The starting design was a 65-residue helical minibinder that lay against a bacterial bleomycin resistance protein, mainly through its second and third helices.

Target sequence: MVDRHTFDGPVSGDKPTQLNQSGRNAAAGNGASPQGGFNALVPELDVSDIAASLRFWCDLLGFHIVYDRPAAGFAFLQREGAQVMLCQVNGEWVTGPLERPYGRGINFQIECSDVTVITEALNAAAWPLFRPVKESWYRIGEAESGAREFLVQDPDGYLVRFSQSIGTREVS

Starting binder: MSEEARRTFIRIMGPDATILIVLLESLIEGGDEEKIEQLLDKVEEVKGPEARRALEEIARAIRAS

Here is the predicted structure of the unmutated complex.
Amino acid sequence: MVDRHTFDGPVSGDKPTQLNQSGRNAAAGNGASPQGGFNALVPELDVSDIAASLRFWCDLLGFHIVYDRPAAGFAFLQREGAQVMLCQVNGEWVTGPLERPYGRGINFQIECSDVTVITEALNAAAWPLFRPVKESWYRIGEAESGAREFLVQDPDGYLVRFSQSIGTREVS
Amino acid sequence: MSEEARRTFIRIMGPDATILIVLLESLIEGGDEEKIEQLLDKVEEVKGPEARRALEEIARAIRAS
Repeated sequence: MVDRHTFDGPVSGDKPTQLNQSGRNAAAGNGASPQGGFNALVPELDVSDIAASLRFWCDLLGFHIVYDRPAAGFAFLQREGAQVMLCQVNGEWVTGPLERPYGRGINFQIECSDVTVITEALNAAAWPLFRPVKESWYRIGEAESGAREFLVQDPDGYLVRFSQSIGTREVS
Repeated sequence: MSEEARRTFIRIMGPDATILIVLLESLIEGGDEEKIEQLLDKVEEVKGPEARRALEEIARAIRAS
């Protein structure tokens, strides 16, 4: 078993694949790979309180932890095909002062199979939507493609847009 | 006073109270008064006016600090 300070000092360029192997034992975290493999782009969000963020992203939005490093305040999350990382702010890789709302000028579009599952959980928690559920149709050639979408902010203000495809229709 | 409002809010909202307070802090820091009002309206809609009043007191305490 490789035991280099389980978190203190990953070597430069070293990925935690070895920690994932160690984590396969009963005590270690779940070093599983995400279903369908890692996406080519996975945003990592600095968060003010990772416990609060995990409750929101997991309990309300329905993400699950693929793997985490709790001592580092880090978690890799997946929901269907969407993947995000959360990291408790620690001053590393910050490009300037972090002021809320975080993520100004960005929104994350996340495809989902059913917006209602998510909006019902948010409503039960009295969590406001940034924009209500809306059905939109976009022209694609001689047809339109439909989506049902809503927007919501996470506890730090990161803006998320959930989009459910609802098929196509002919333009008349 | 703020502590009493937090206890009241936690009693009514249960485990969701803490994440709603973090959201409120974020909205106050960002100066988004319209979204603060939207949050207060939603809390009142789902959990009633006592919960709304408690969250308003928490908001006042956050702004005073």

On binder helix 2, Ile19, Leu20 and Leu23 gathered around the target's Trp127, flanked by salt bridges from Asp16 to target Arg55 and from Glu25 to target Arg100. Helix 3 ran along the target's largely loop stretch from Asn123 to Phe130. Throughout, any residue named with a number of 48 or above is the target's, and the rest are the binder's.

Structures and outcomes alike were computed, not measured, with each mutation's effect inferred from a predicted interface. Each variant was built on and compared with the template, meaning the best design up to that point.

Ser26Tyr replaced a serine that touched target Arg100 and hydrogen-bonded to the Asp156 backbone. Relative to the template, it made a far poorer predicted binder. The tyrosine reached Pro101 and Gly157 and bonded to Gln153, but binder Leu20, Leu39 and Val46 lost contacts, suggesting that the ring levered the binder out of position.

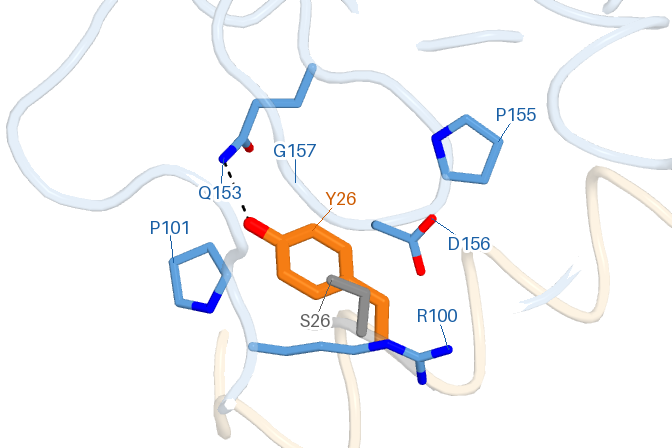
Ser26Tyr, with the old side chain gray, the new one orange and target residues, including Arg100, Gln153 and Asp156, blue. In every panel, a dashed line is a polar contact in that particular model; some don't hold up in repeat predictions, and the text doesn't count them.

Leu23Ile and Leu27Arg changed one leucine resting on target Trp127 and Pro128 and another that grazed Gln153. The model suggested that the pair severely hindered recognition of the target. No reliable pose emerged, so contacts could not explain the drop.

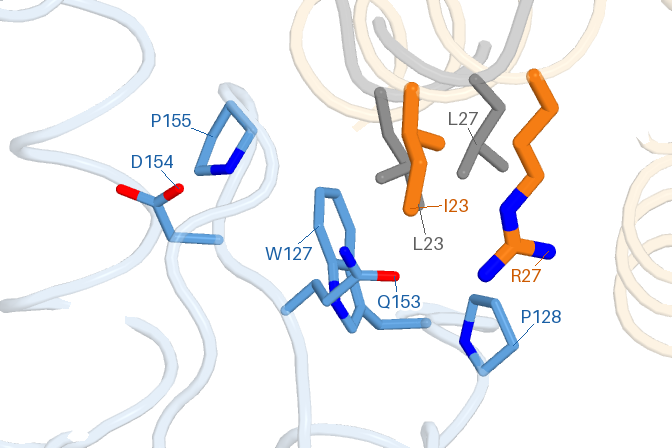
Leu23Ile and Leu27Arg near target Trp127, Pro128 and Gln153.

Lys35Arg altered a helix 3 lysine that lay against target Phe130, close to the like charge of Arg131. Predicted binding was greatly enhanced, and this variant became the template. Arginine had the same neighbours, so the contacts left the gain unexplained, although its flat guanidinium group may suit an aromatic surface better.

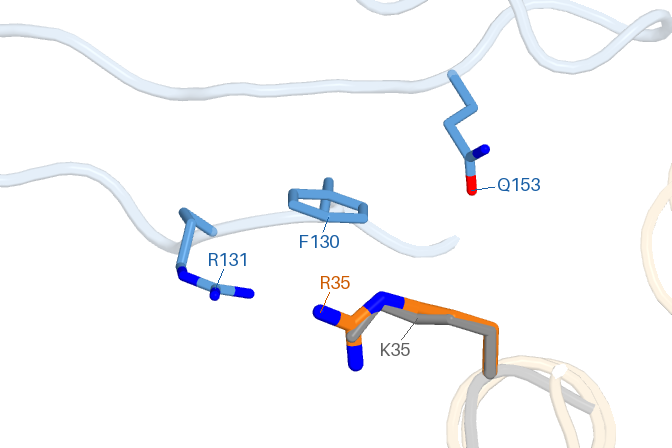
Lys35Arg beside target Phe130 and Arg131.

Ser26Arg came with Val46Asn. In this template the serine touched target Arg100 and Asp156 and bonded to the Pro155 backbone, while the valine met Ala126. The combination was predicted to reduce affinity. Arg26 formed a salt bridge with Asp156 and a hydrogen bond with Ser48, and Asn46 bonded to the Asn123 backbone. Repulsion from Arg100 and lost packing at binder Ile19 and Val22 may have outweighed those additions.

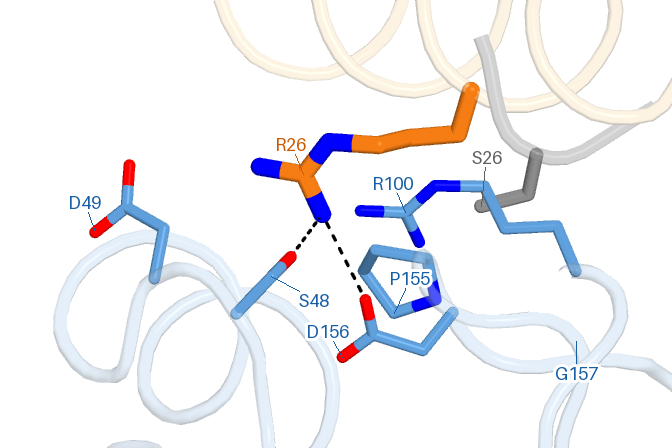
Ser26Arg among target Ser48, Arg100 and Asp156.

Leu23Tyr and Ser26Phe put rings at the positions facing target Trp127 and Arg100, respectively. They made the binder a poorer predicted partner than the template. Tyr23 hydrogen-bonded to Gln153 and Phe26 spread toward Pro101 and Gly157, but binder Val22 left Pro155 and Glu29 left Arg100. Bulk at position 26 was again a plausible cause.

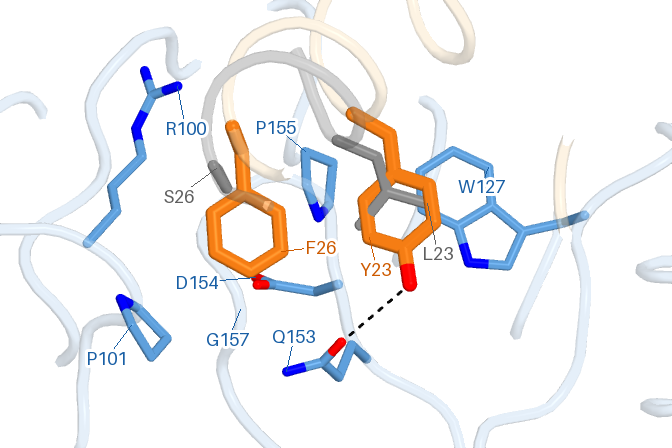
Leu23Tyr and Ser26Phe with target Arg100, Trp127 and Gln153.

Asp16Thr removed the aspartate that paired with target Arg55 and touched Ala125. According to the model, recognition was essentially unaffected, and the template was kept. Threonine held on to Ala125 without the salt bridge, which suggested that this charge pair contributed little, as is common where water competes for the charges.

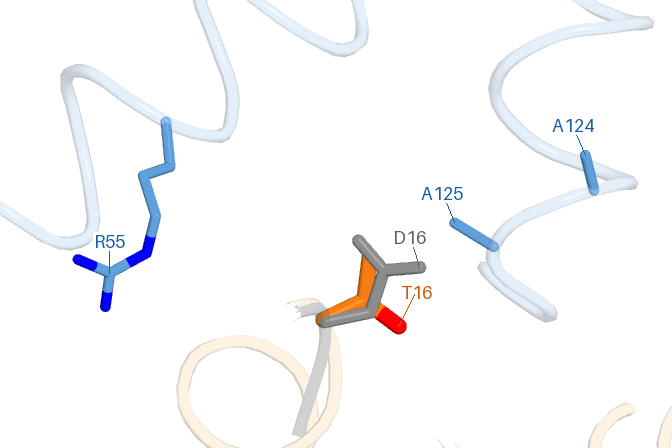
Asp16Thr next to target Arg55 and Ala125.

Ile19Leu and Leu23Ile swapped isomers where Ile19 touched target Ala52, Arg55, Leu60 and Trp127, and Leu23 touched Trp127 and Pro128. Computed binding was diminished. Leu19 traded Arg55 for Phe56, Ile23 traded Pro128 for Pro155, and binder Ser26 and Glu29 each lost a contact. With hydrophobicity nearly unchanged, side-chain shape probably mattered.

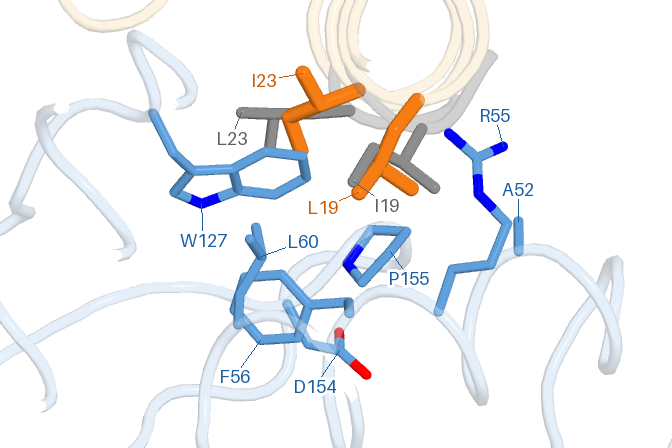
Ile19Leu and Leu23Ile around target Phe56, Trp127 and Pro155.

Leu27Gln changed the leucine that skimmed target Gln153, and Gln38Leu changed a glutamine that lay on Pro128 and bonded to the Leu129 backbone. The variant was modelled as affinity-neutral and was not carried forward. Gln27 found no lasting partner and Leu38 only brushed Pro128. Both original residues looked dispensable, though a new bond from binder Arg35 to the Phe130 backbone may have compensated.

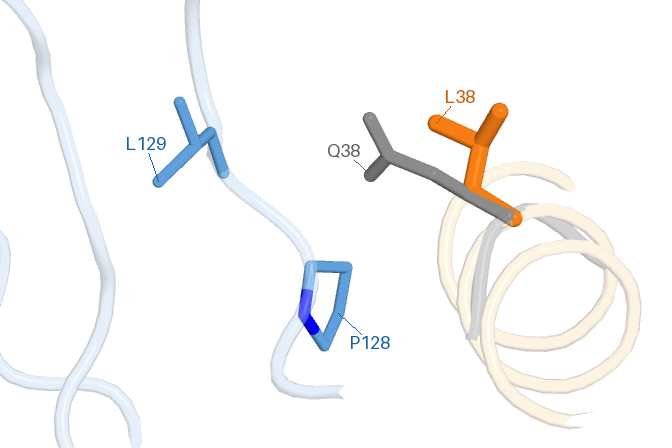
Gln38Leu beside target Pro128 and Leu129.

Glu25Ile and Ser26Ala removed the glutamate paired with target Arg100 and the serine bonded to Pro155. Compared with the template, the result was a much poorer predicted binder. Ile25 made no consistent contact, Ala26 kept only Arg100, and binder Glu29 lost its bond to the Arg100 backbone. Losing several polar links together probably loosened this end of helix 2.

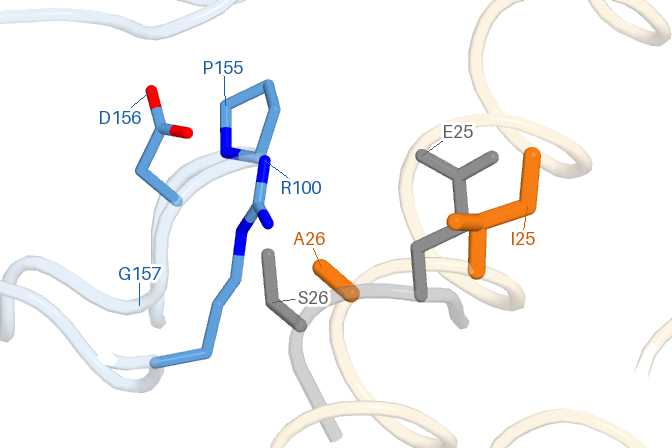
Glu25Ile and Ser26Ala facing target Arg100, Pro155 and Asp156.

Ile10Lys changed a helix 1 residue with no regular target contact, and Leu20Phe changed one lying on Ala126 and Trp127. The model suggested that the pair enhanced recognition, and both entered the template. Phe20 kept the same partners, while binder Ile19 gained Phe56 and Pro155, and Leu23 formed a backbone-to-backbone hydrogen bond with Pro155. Lys10 stayed out of the interface, so the ring was the likelier contributor, although it was not tested alone.

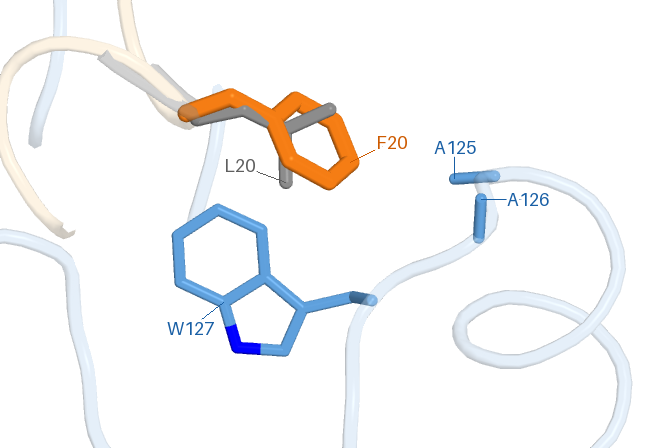
Leu20Phe against target Ala125, Ala126 and Trp127.

Arg35Phe and Lys42Ile were examined together. The arginine lay on target Phe130 and bonded to its backbone, and the lysine crossed Ala126 and Pro128 and bonded to Asn123. Predicted binding was sharply diminished. The binder could not be placed with confidence, perhaps because neither new side chain could supply those hydrogen bonds.

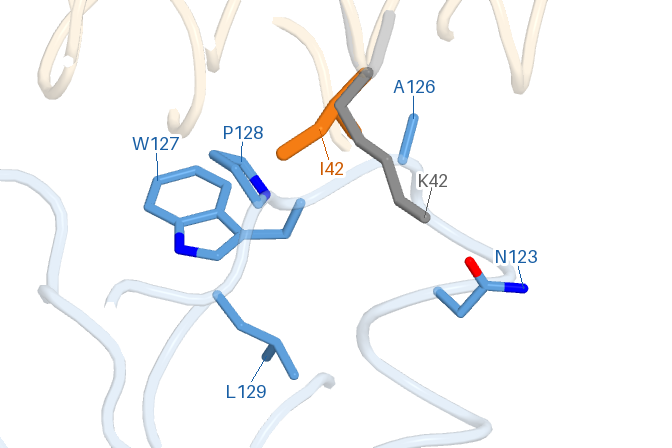
Lys42Ile, laid onto the template's pose, near target Asn123, Ala126 and Pro128.

Leu23Val shortened the leucine on target Trp127 and Pro128, and Glu29Gln neutralized a glutamate now paired with Arg100. This was a strongly affinity-reducing change in the prediction. Val23 touched Trp127 and Pro155, Gln29 disengaged, and binder Glu25 also lost its salt bridge. Leaving Arg100 without either partner was probably costly, though the smaller residue at 23 may have shared the blame.

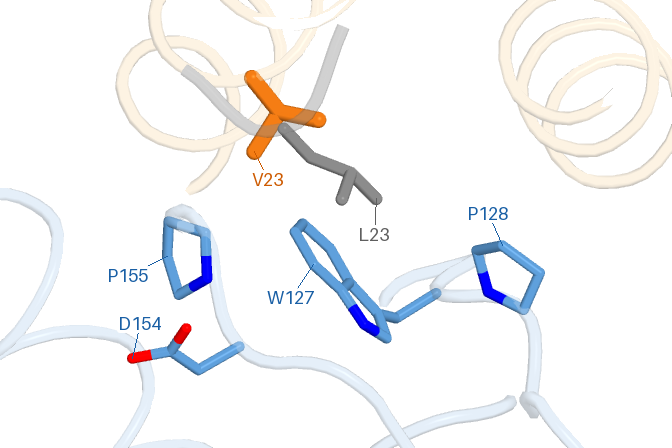
Leu23Val with target Trp127, Pro128 and Pro155.

Phe20Lys and Arg35Asp replaced the ring on target Ala126 and Trp127 and the arginine on Phe130. They made the binder far poorer than the template in predicted binding. The model settled on no dependable pose. A charge on the hydrophobic patch and the loss of arginine could each have contributed.

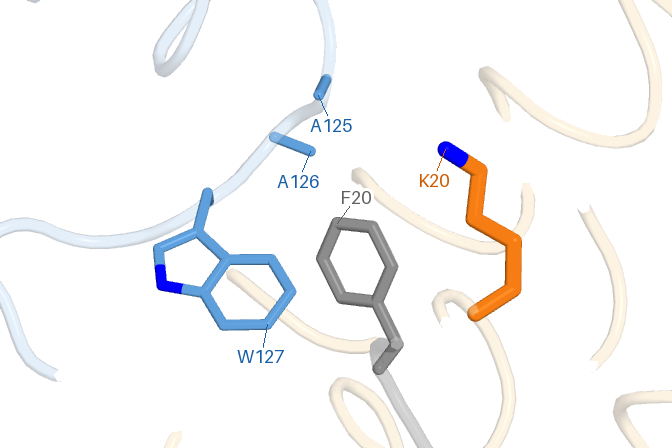
Phe20Lys near target Ala126 and Trp127.

Arg35Glu, on its own, reversed the charge of the residue bonded to the target's Phe130 backbone near Arg131. The model indicated that it hindered recognition. Glu35 still touched Phe130, but lost the hydrogen bond and formed no salt bridge with Arg131. Arginine's fit against Phe130 apparently mattered more than relieving the like charges.

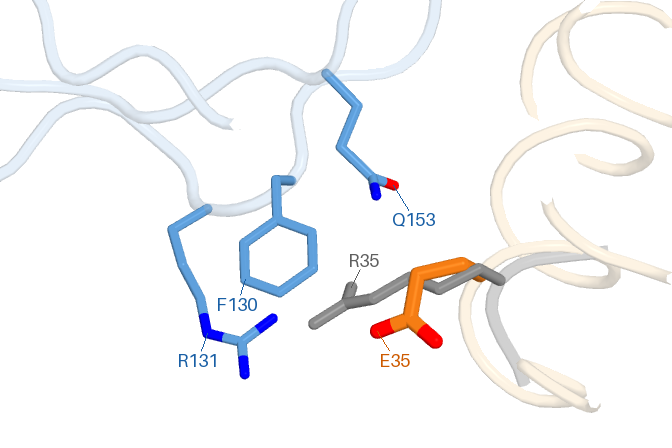
Arg35Glu alongside target Phe130 and Arg131.

Phe20Ser took the ring off target Ala126 and Trp127, while Gly30Asp added a side chain where glycine had scarcely reached Arg100 and Pro101. Modelled binding fell steeply. Asp30 gained a salt bridge with Arg100, but Ser20 merely grazed Ala125, and binder Pro15 and Asp16 lost Arg55. The new charge pair seemed unable to make up for the missing hydrophobic packing.

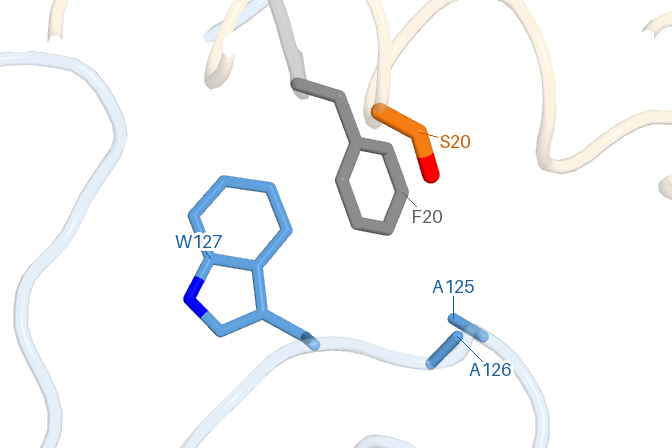
Phe20Ser opposite target Ala125, Ala126 and Trp127.

Ile19Ala trimmed a residue touching target Ala52, Arg55, Phe56, Leu60, Trp127 and Pro155, and Leu23Tyr enlarged its neighbour on Trp127 and Pro128. The pair was predicted to enhance affinity and was carried into the template. Ala19 kept Ala52 and Trp127, while Tyr23 lay against Trp127 and Pro155 and hydrogen-bonded to Gln153. Tyr23 had made that same bond in the poorer variant containing Phe26, so it may need small neighbours, but neither mutation was isolated.

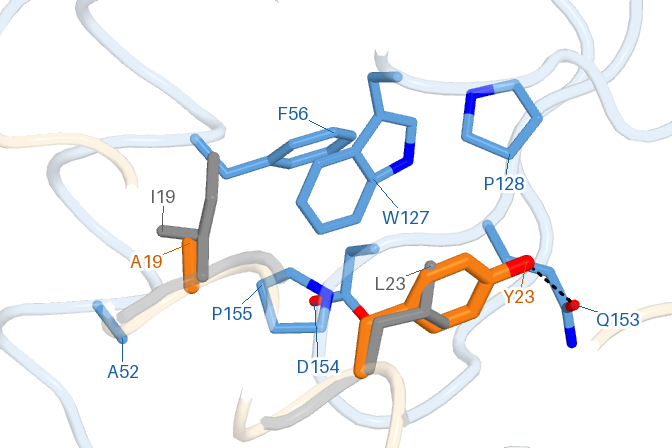
Ile19Ala and Leu23Tyr among target Ala52, Trp127, Gln153 and Pro155.

Phe20Leu restored leucine at the position on target Ala126 and Trp127, and Lys42Trp replaced the lysine bonded to Asn123. Relative to the template, they gave a far poorer predicted binder, with no trustworthy pose. Earlier templates had docked with Leu20, so the bulky tryptophan was the stronger suspect.

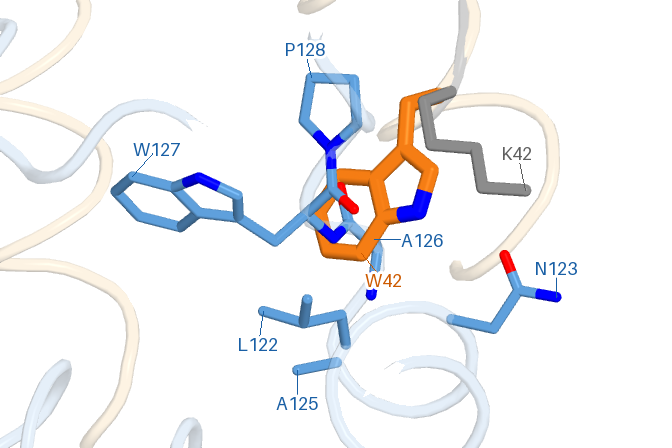
Lys42Trp, laid onto the template's pose, by target Asn123, Ala126 and Pro128.

Pro15Leu changed a loop residue resting on target Arg55, and Ser26Ala removed the hydroxyl bonded to Pro155. The model suggested little effect on recognition, and the template stood. Leu15 still met Arg55, and Ala26 touched Arg100 and Asp156 without the hydrogen bond. This pointed toward Glu25Ile as the cause of the earlier loss with Ala26, although the templates differed.

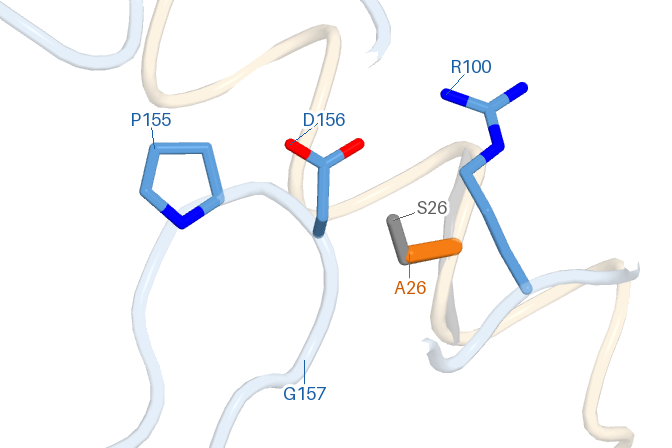
Ser26Ala near target Arg100, Pro155 and Asp156.

Phe20Trp enlarged the ring on target Ala126 and Trp127. Predicted binding was diminished by it. The tryptophan kept Trp127, reached Arg55 and bonded to the backbones of Ala125 and Ala126, but it no longer packed against Ala126, and binder Pro15 lost Arg55. The larger ring probably fitted less well despite its hydrogen bonds.

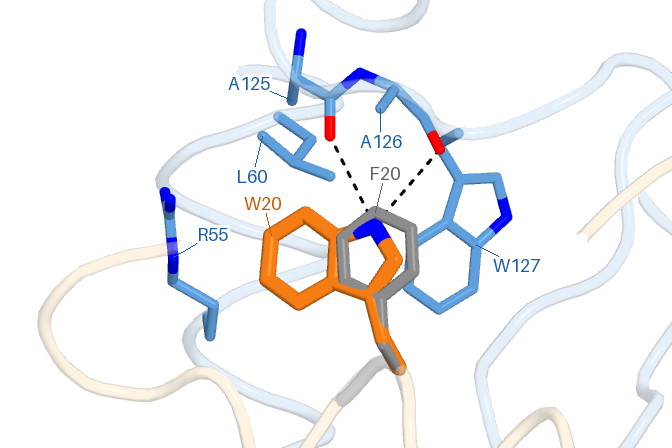
Phe20Trp with target Arg55, Ala125, Ala126 and Trp127.

The best design overall carried Ile10Lys, Ile19Ala, Leu20Phe, Leu23Tyr and Lys35Arg, and was predicted to bind far better than the start.

Final binder: MSEEARRTFKRIMGPDATAFIVYLESLIEGGDEERIEQLLDKVEEVKGPEARRALEEIARAIRAS

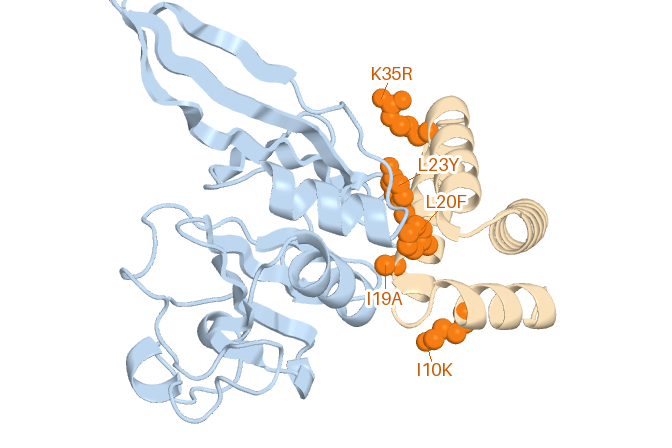
The whole final complex, with the target pale blue, the binder pale orange and side chains that differ from the start as orange spheres.

For this target, the predictions favored a snug hydrophobic cluster around Trp127, with phenylalanine at binder position 20 and a tyrosine at 23 that reached Gln153, accompanied by alanine at 19. On helix 3 they favored arginine at 35 against target Phe130, the only gain traced to a single mutation. They also favored keeping lysine at 42 by target Asn123 and glutamates at 25 and 29 by Arg100, though that evidence came from paired mutations. Position 26 did best when small, while 15, 16, 27 and 38 tolerated the substitutions in the neutral variants.

The changes to avoid, several seen only in pairs, were bulky residues at 26, polar or oversized ones at 20, beta-branched ones at 23, acids at 35 and hydrophobic replacements at 35 and 42. An added hydrogen bond or salt bridge often failed to improve predicted binding when neighbouring residues lost their hold on the target.